# Substitutions in a minibinder against a Corallococcus cation transporter

The starting design is a 74-residue minibinder with three helices, modelled against a Corallococcus cation transporter, or possibly one domain of it.

Target sequence: MMLPHLEVIHGTVEGIDPGVSNTPTIQLAPREGATLAVTATAEQVEQAAHLREVSAMVVMGPTPRLVWIREQGADVPVPSAEERDAHALRKWSELLRRLAQ

Starting design: MEEEEMWYAIWELWDLMIALLEKLEKKGNKERASKVFNEFIDYLRALAKGEIDIEELEEKVKEIIEEALEEEEE

Predicted complex (target, then binder):
């Protein structure tokens, strides 16, 4: 069972592929780690062509998929496990419990 | 609206959708799981473009989950 996970990547756009006959992709180079090929919409690829230092939210999996990309600016918070537990339990705990059954 | 609260909400909604995916895949409903997850990705992209706001995303996620849970009860 392979579940996707969500990451926020801070890095640079090193290349684009508009994907005329295949899925458009963006080559992201994180500040640390290996360059990643991320599939995107054609509109997102056009947007990325004008960016250098970026923040991107990516659904990680066998084929990484771009949710959004923007010029790097204010930090995008990634909550600690403790912070997420506190918020989720107060707002979504009933749905989470039903989903676990 | 504070942007930080919106990001926290996105992560919480992600956790809900992952729980739904796991439930659907355990029951062999892989086609349904793929469909609802692709729909969720489309809504996340719409949020990023400003086409919907976080409250609209929260309502949609709740609808997706409640519909899936209702089908499980039948």
């Amino acid at each position: 069972m392979m579940l996707p996970h969500l990451e926020v990547i801070h890095g640079t756009v090193e290349g684009i592929d508009p994907g005329v006959s295949n899925t458009p992709t963006i080559q992201l180079a994180p500040r640390e780690g290996a360059t990643l090929a991320v599939t995107a919409t054609a509109e997102q690829v056009e947007q990325a062509a004008h960016l250098r230092e970026v923040s991107a939210m990516v659904v990680m999996g066998p084929t990484p998929r771009l949710v959004w990309i923007r010029e790097q600016g204010a930090d995008v918070p990634v909550p600690s496990a403790e912070e997420r537990d506190a918020h989720a339990l107060r707002k979504w705990s009933e749905l989470l419990r039903r989903l676990a059954q | 609206m504070e942007e930080e609260e919106m990001w926290y909400a996105i992560w919480e909604l992600w956790d809900l959708m992952i729980a739904l995916l796991e439930k659907l895949e355990k029951k062999g409903n892989k086609e349904r799981a793929s469909k609802v997850f692709n729909e969720f990705i489309d809504y996340l992209r719409a949020l990023a473009k400003g086409e919907i706001d976080i409250e609209e995303l929260e309502e949609k996620v709740k609808e997706i989950i409640e519909e899936a849970l209702e089908e499980e009860e039948e």

Helix 1 makes most of the interface. Its W7, I10, W11 and W14 cover a largely hydrophobic target surface that includes P4, L6, M57, V59, W68 and the loop from V76 to P79. Its L13, L16, A19 and L20 meet the target helix bearing W92, L96 and L99. Binder helix 2 lies along the target strand from R65 to W68, while helix 3 reaches target K91, W92, R98 and L99.

Each step applies substitutions to the current lead, the best design so far, and is compared with it. All structures are models, and every outcome comes from a computed assessment of the interface, not a measurement.

## 1. E22→L and E73→D

E22→L with E73→D leaves the predicted interaction about the same. In helix 1, leucine rests against target M1 and L3 just as glutamate does. In helix 3, the shorter aspartate loses the salt bridge to target R98, which suggests that this bridge near the binder's end is dispensable. The starting design remains the lead.

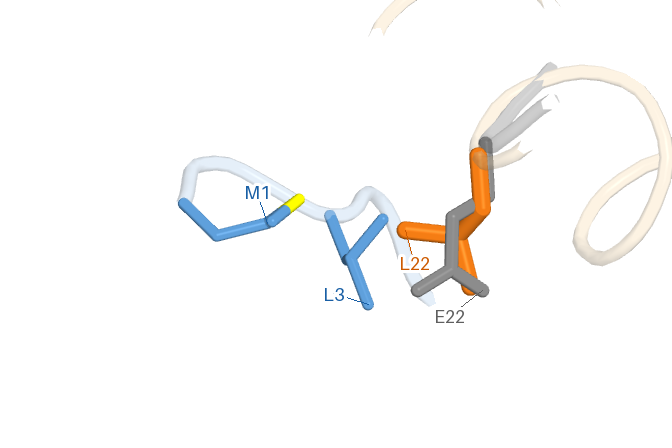
E22→L beside target M1 and L3, with the old side chain in gray, the new one in orange and target residues in blue. Dashes in these pictures mark polar contacts in a single prediction; the text follows the consensus of the predictions, so the two can differ.

## 2. E22→M and R45→S

The predicted effect of E22→M and R45→S is negative. Methionine keeps target L3 but loses M1. In helix 2, arginine lies against target T41 and V67 and hydrogen-bonds to the L66 backbone, whereas serine only grazes V67. Lost reach is a plausible cause, although contacts also shift elsewhere in the binder. Neither substitution is kept.

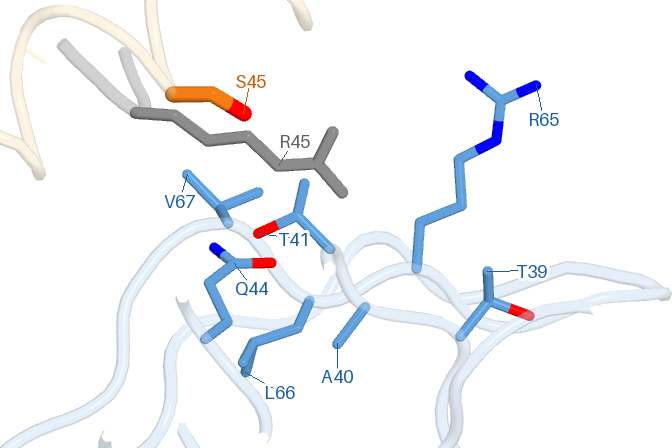
R45→S near target T41, L66 and V67.

## 3. I18→L and R45→S

With I18→L and R45→S, the design scores below the current lead. Either side chain at binder position 18 touches target P4. Serine now hydrogen-bonds to the target's V67 backbone, but lacks arginine's contacts with T41 and L66. A second decline with a different partner points toward R45→S, and the pair is dropped.

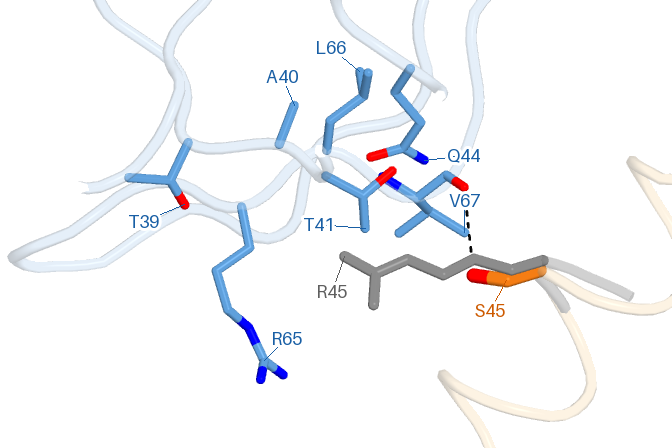
R45→S alongside target T39, T41, L66 and V67.

## 4. W11→Y and W14→F

The modelled interaction gets stronger with W11→Y and W14→F, both in helix 1. Tyrosine retains target L6, V78, P79 and R84 and adds M57, while phenylalanine retains P4, H5, L6 and V59. Binder E12 gains a hydrogen bond to target H87, and binder D15 loses its salt bridge to R84.

Smaller rings may settle more easily into this surface while still covering it, though their separate contributions are unknown. This design becomes the current lead.

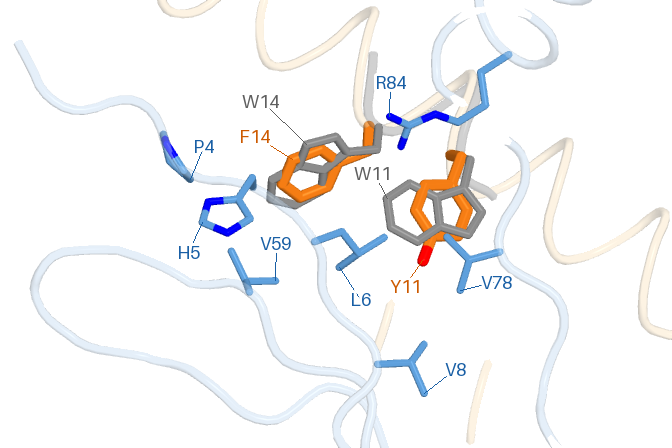
W11→Y and W14→F among target P4, H5, L6, V59, V78 and R84.

## 5. L20→I and R45→F

L20→I together with R45→F is expected to reduce affinity sharply. Isoleucine preserves the contact with target L99. Phenylalanine lies along target R65, L66 and V67, but its ring cannot donate arginine's hydrogen bond to the backbone. Binder A19 and L21 also lose their contacts with target L99 and P4, respectively, so the cost may be spread across both sites. The lead is unchanged.

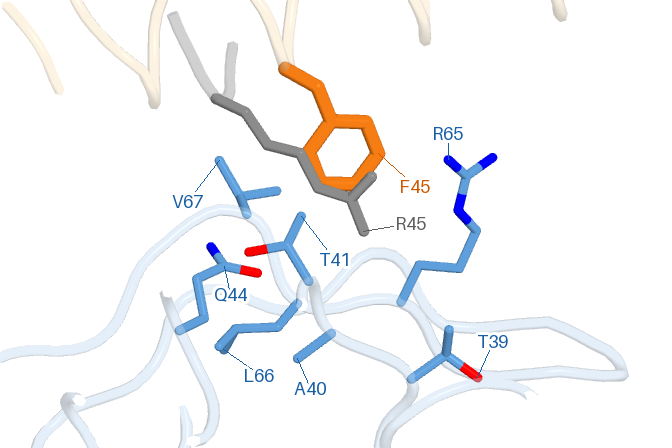
R45→F by target R65, L66 and V67.

## 6. Y8→N and D42→E

Y8→N and D42→E have a neutral predicted effect. Asparagine at binder position 8 touches target P79 as tyrosine does, so a ring seems unnecessary here. Neither acid at position 42 in helix 2 engages the target consistently. The pair is not carried forward.

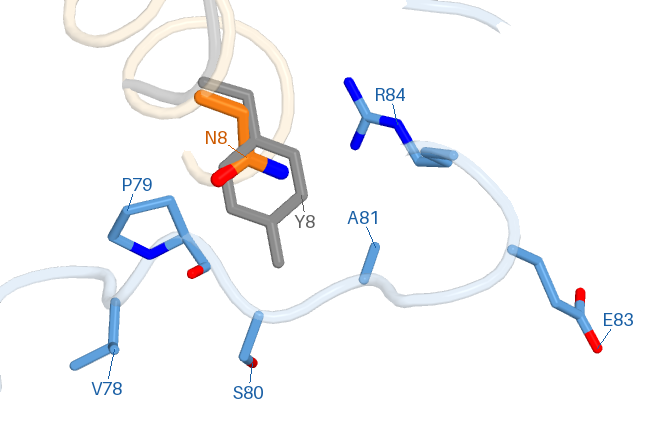
Y8→N near target P79 and E83.

## 7. W7→N and E58→D

The design carrying W7→N and E58→D scores far above the current lead. Tryptophan lies against target M57, W68, V76 and P77. Asparagine gives up V76 but stays against M57 and W68, and forms hydrogen bonds to W68 and the P77 backbone. In helix 3, aspartate keeps glutamate's salt bridge to target K91 and its contact with W92.

Elsewhere, binder M6 meets target W68, binder D15 regains target R84, and binder R45 bonds to the target's T39 backbone. A small amide that satisfies nearby polar groups is the likelier explanation, though it is not tested alone. Both substitutions enter the lead.

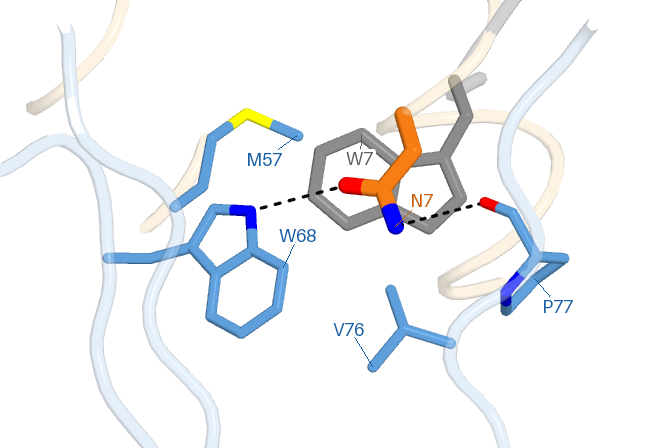
W7→N among target M57, W68, V76 and P77.

## 8. I10→T and L44→E

Predicted binding weakens greatly with I10→T and L44→E. Binder I10 sits against target M57 and binder L44 against target V67, and their polar replacements make only marginal contact. Binder E4, M6 and N7 also lose contacts, and binder R45 ends up close to the like-charged target R65. This patch probably needs nonpolar cover, and a charge beside valine would be costly to bury. Both are discarded.

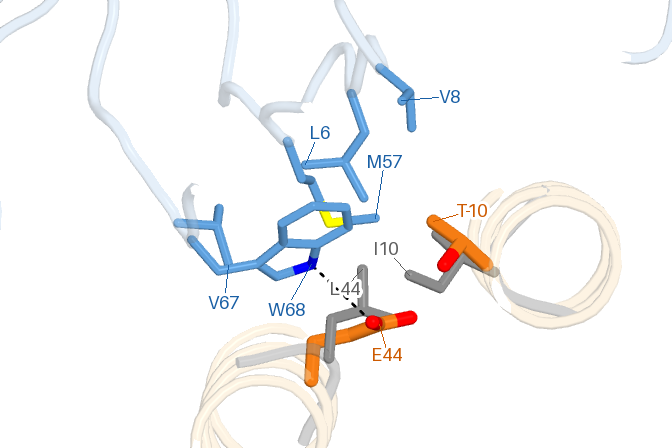
I10→T and L44→E facing target M57, V67 and W68.

## 9. F37→Y and R45→N

Combining F37→Y with R45→N has a negative predicted effect. The ring at binder position 37 still meets target P4 and V59. Asparagine hydrogen-bonds to the target backbone at L66 and V67, but loses arginine's bond to T39 and contact with T41. Binder L21 also loses target P4. Hydrogen bonding without arginine's length may be insufficient, and the lead stays as it is.

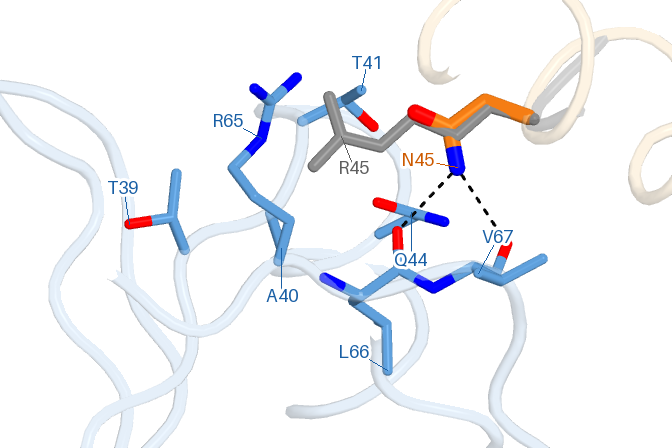
R45→N near target T39, T41, L66 and V67.

## 10. Y8→L and Y11→Q

Y8→L and Y11→Q put the design far below the current lead in the prediction. Leucine keeps target P79 and adds R84 and H87. Glutamine holds only target L6, giving up tyrosine's contacts with M57, V78, P79 and R84. The hydrogen bond from binder N7 to target W68 and the salt bridge from binder D15 to target R84 also disappear. Losing the broad ring at position 11 is the likely cause, and neither change is retained.

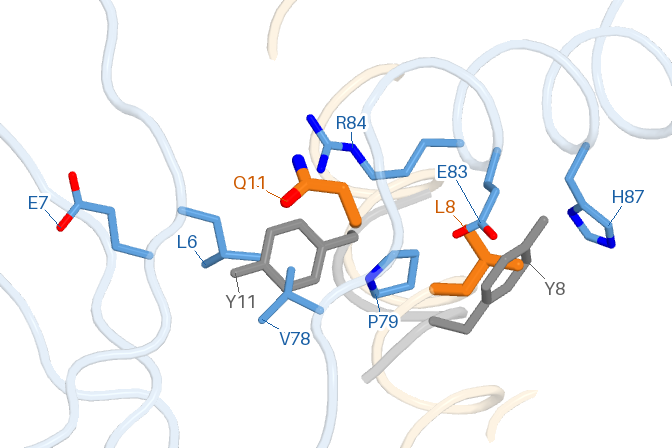
Y11→Q and Y8→L near target L6, V78, P79, R84 and H87.

## 11. E3→V and R45→Y

The modelled interaction becomes much weaker with E3→V and R45→Y. Valine cannot form the salt bridge from the start of helix 1 to target R70. Tyrosine keeps a hydrogen bond to the target's L66 backbone but loses T39 and T41. Either loss could matter, and the second fits the earlier replacements of binder R45. The pair is set aside.

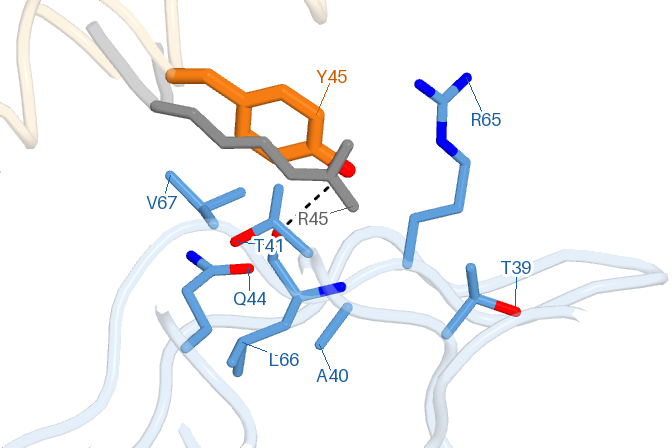
R45→Y beside target T39, T41 and L66.

## 12. E66→Y and L69→F

E66→Y and L69→F, both in helix 3, make no clear difference to predicted affinity. Tyrosine leans on target L95, which glutamate only brushes, and phenylalanine adds target L99 to the existing R98 contact. Extra aromatic contact along this edge apparently offers little, so the current lead stands.

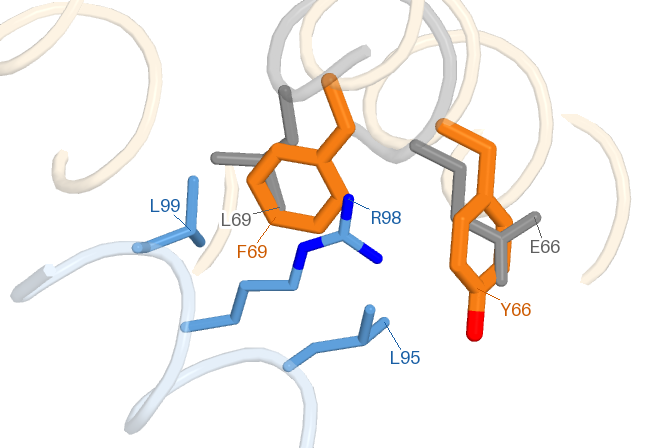
L69→F and E66→Y against target L95, R98 and L99.

## 13. E4→L and I18→V

With E4→L and I18→V, the design scores level with the current lead. Leucine touches target P77 as glutamate does, and the smaller valine trades target P4 for L3. Both helix 1 positions appear tolerant of these changes, which are not adopted.

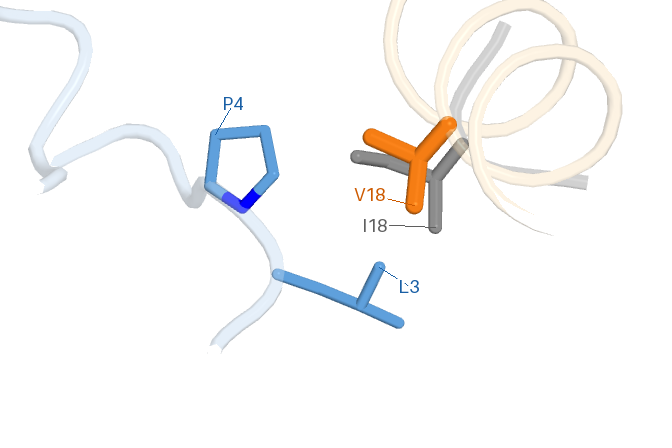
I18→V next to target L3 and P4.

## 14. E4→R and E51→K

E4→R and E51→K are expected to enhance affinity. Arginine keeps the contact with target P77, and binder position 51, in a loop, has no stable target partner before or after. The direct contacts do not explain the gain. Reversing two charges on an acidic binder might improve longer-range electrostatics. The current lead now includes both.

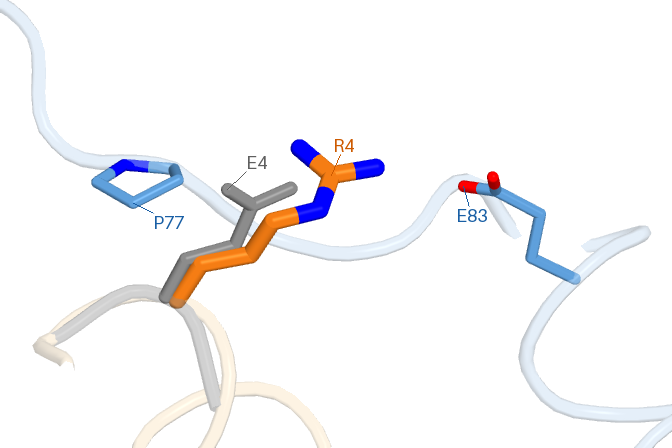
E4→R near target P77 and E83.

## 15. I10→L and K49→M

The computed interaction weakens with I10→L and K49→M. Leucine keeps target M57 and adds V67. Methionine, in helix 2, replaces the salt bridge to target E43 with nonpolar contact along E43 and Q44, while binder K51 takes over the bridge. Since contacts are mostly gained, they give no clear reason for the decline. Neither substitution is kept.

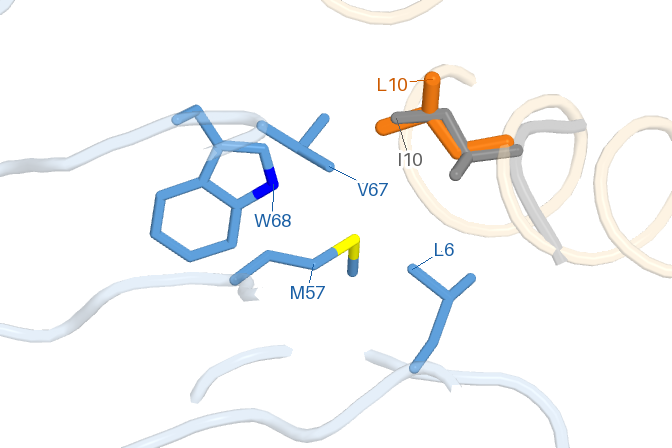
I10→L among target L6, M57, V67 and W68.

## 16. F14→Y and E66→R

For F14→Y and E66→R, the predicted effect is negative. Tyrosine keeps phenylalanine's contacts and adds hydrogen bonds to the target backbone at P4 and H5. Arginine at binder position 66 loses glutamate's faint contact with target L95 and R98. The new bonds may not repay the cost of burying a hydroxyl, or arginine may be repelled by target R98. The lead keeps F14 and E66.

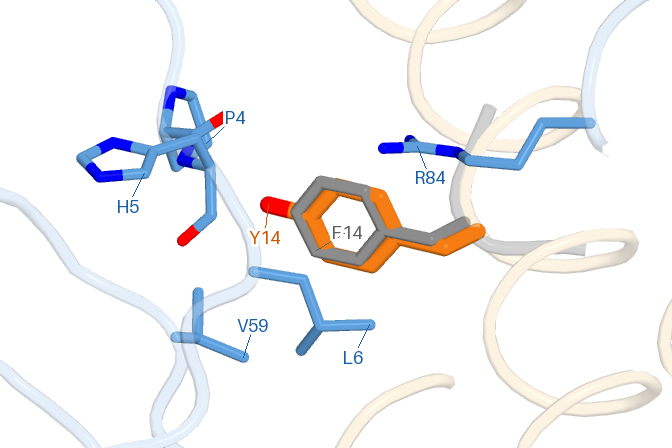
F14→Y surrounded by target P4, H5, L6 and V59.

## 17. Y8→L and K49→L

Predicted affinity holds steady with Y8→L and K49→L, and the lead is unchanged. In this lead, binder Y8 touches target V78, P79 and E83 and hydrogen-bonds to E83, whereas leucine meets P79, R84 and H87. Binder L49 lies along target E43 and Q44, and binder K51 again picks up the E43 salt bridge.

Tolerance of Y8→L strengthens the case against Y11→Q in step 10. Tolerance of a nonpolar residue at position 49 hints that I10→L is the costly change in step 15.

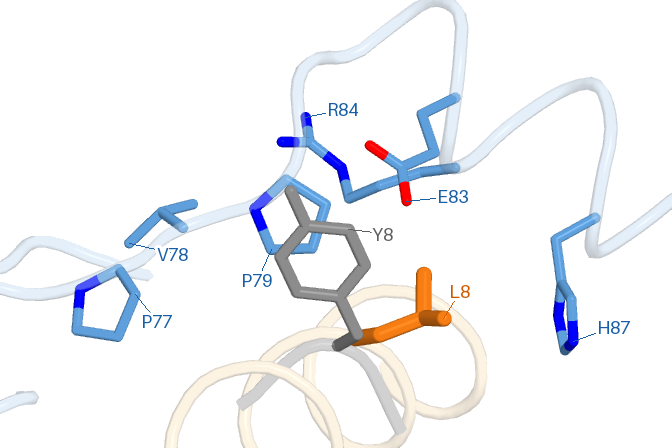
Y8→L near target P79, E83, R84 and H87.

## 18. K23→I and D58→E

K23→I and D58→E yield about the same modelled interaction as the current lead. Isoleucine stays against target L99 but loses lysine's hydrogen bond to the Q101 backbone. Glutamate keeps target K91 and W92. Restoring it at no evident cost supports W7→N as the main source of the gain in step 7. The lead retains K23 and D58.

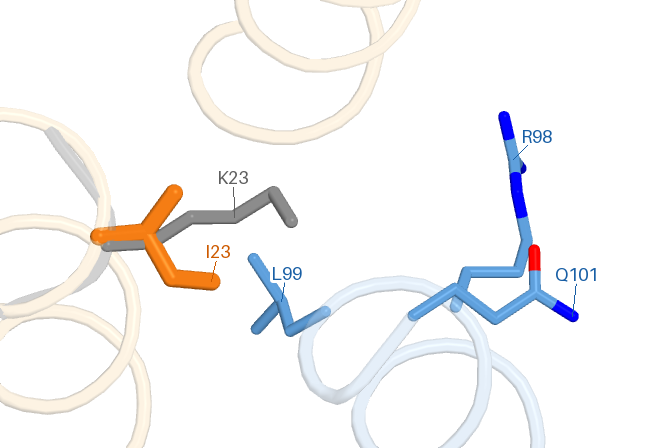
K23→I by target L99 and Q101.

## 19. L16→I and L44→Q

A large drop in affinity is predicted for L16→I with L44→Q. Isoleucine keeps target W92 but loses L96, and binder L13 loses W92. Glutamine only skims target V59 and V67, where leucine sits against V67. As in step 8, a polar residue at binder position 44 accompanies a steep decline, though isoleucine's different branching may also disturb helix 1. The pair is rejected.

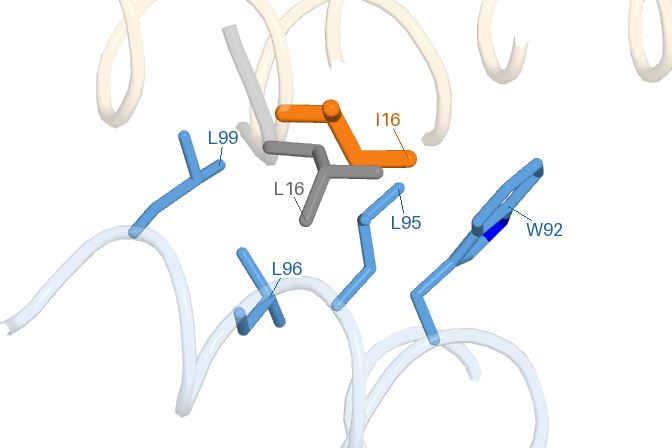
L16→I facing target W92, L95, L96 and L99.

## The final design

The best design is the lead from step 14. It carries E4→R, W7→N, W11→Y, W14→F, E51→K and E58→D, and scores far above the start, with a confidently predicted interface.

Final sequence: MEEREMNYAIYELFDLMIALLEKLEKKGNKERASKVFNEFIDYLRALAKGKIDIEELDEKVKEIIEEALEEEEE

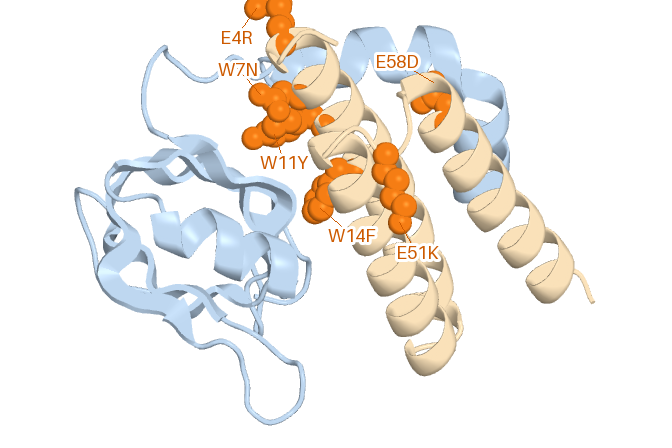
The whole final complex, with the target in pale blue, the binder in pale orange and side chains that differ from the start as orange spheres.

## What this target wants from a binder

Because the substitutions come in pairs, preferences at single positions are inferred. In helix 1, the predictions favor single aromatic rings, Y11 and F14, over the target surface formed by P4, L6, M57, V59 and V78. They also favor a small amide at binder position 7 that hydrogen-bonds to target W68 and the P77 backbone.

The preferred nonpolar contacts are binder I10 against target M57, binder L16 against target W92 and L96, and binder L44 against target V67. Binder position 45 appears to need arginine, which spans the target backbone at T39 and L66. Every design that replaces it scores lower.

Around the edge, the models favor the positive pair R4 and K51, with acids retained at binder positions 3 and 58 opposite target R70 and K91. Binder positions 8, 18, 22, 23, 49, 69 and 73 tolerate at least some variation.

The predictions argue against polar residues at binder positions 10 and 44, removing the ring at 11, and short or aromatic side chains at 45. Even conservative swaps at 10, 14 and 16 deserve caution, since added contacts or similar chemistry there do not guarantee an equally strong modelled interaction.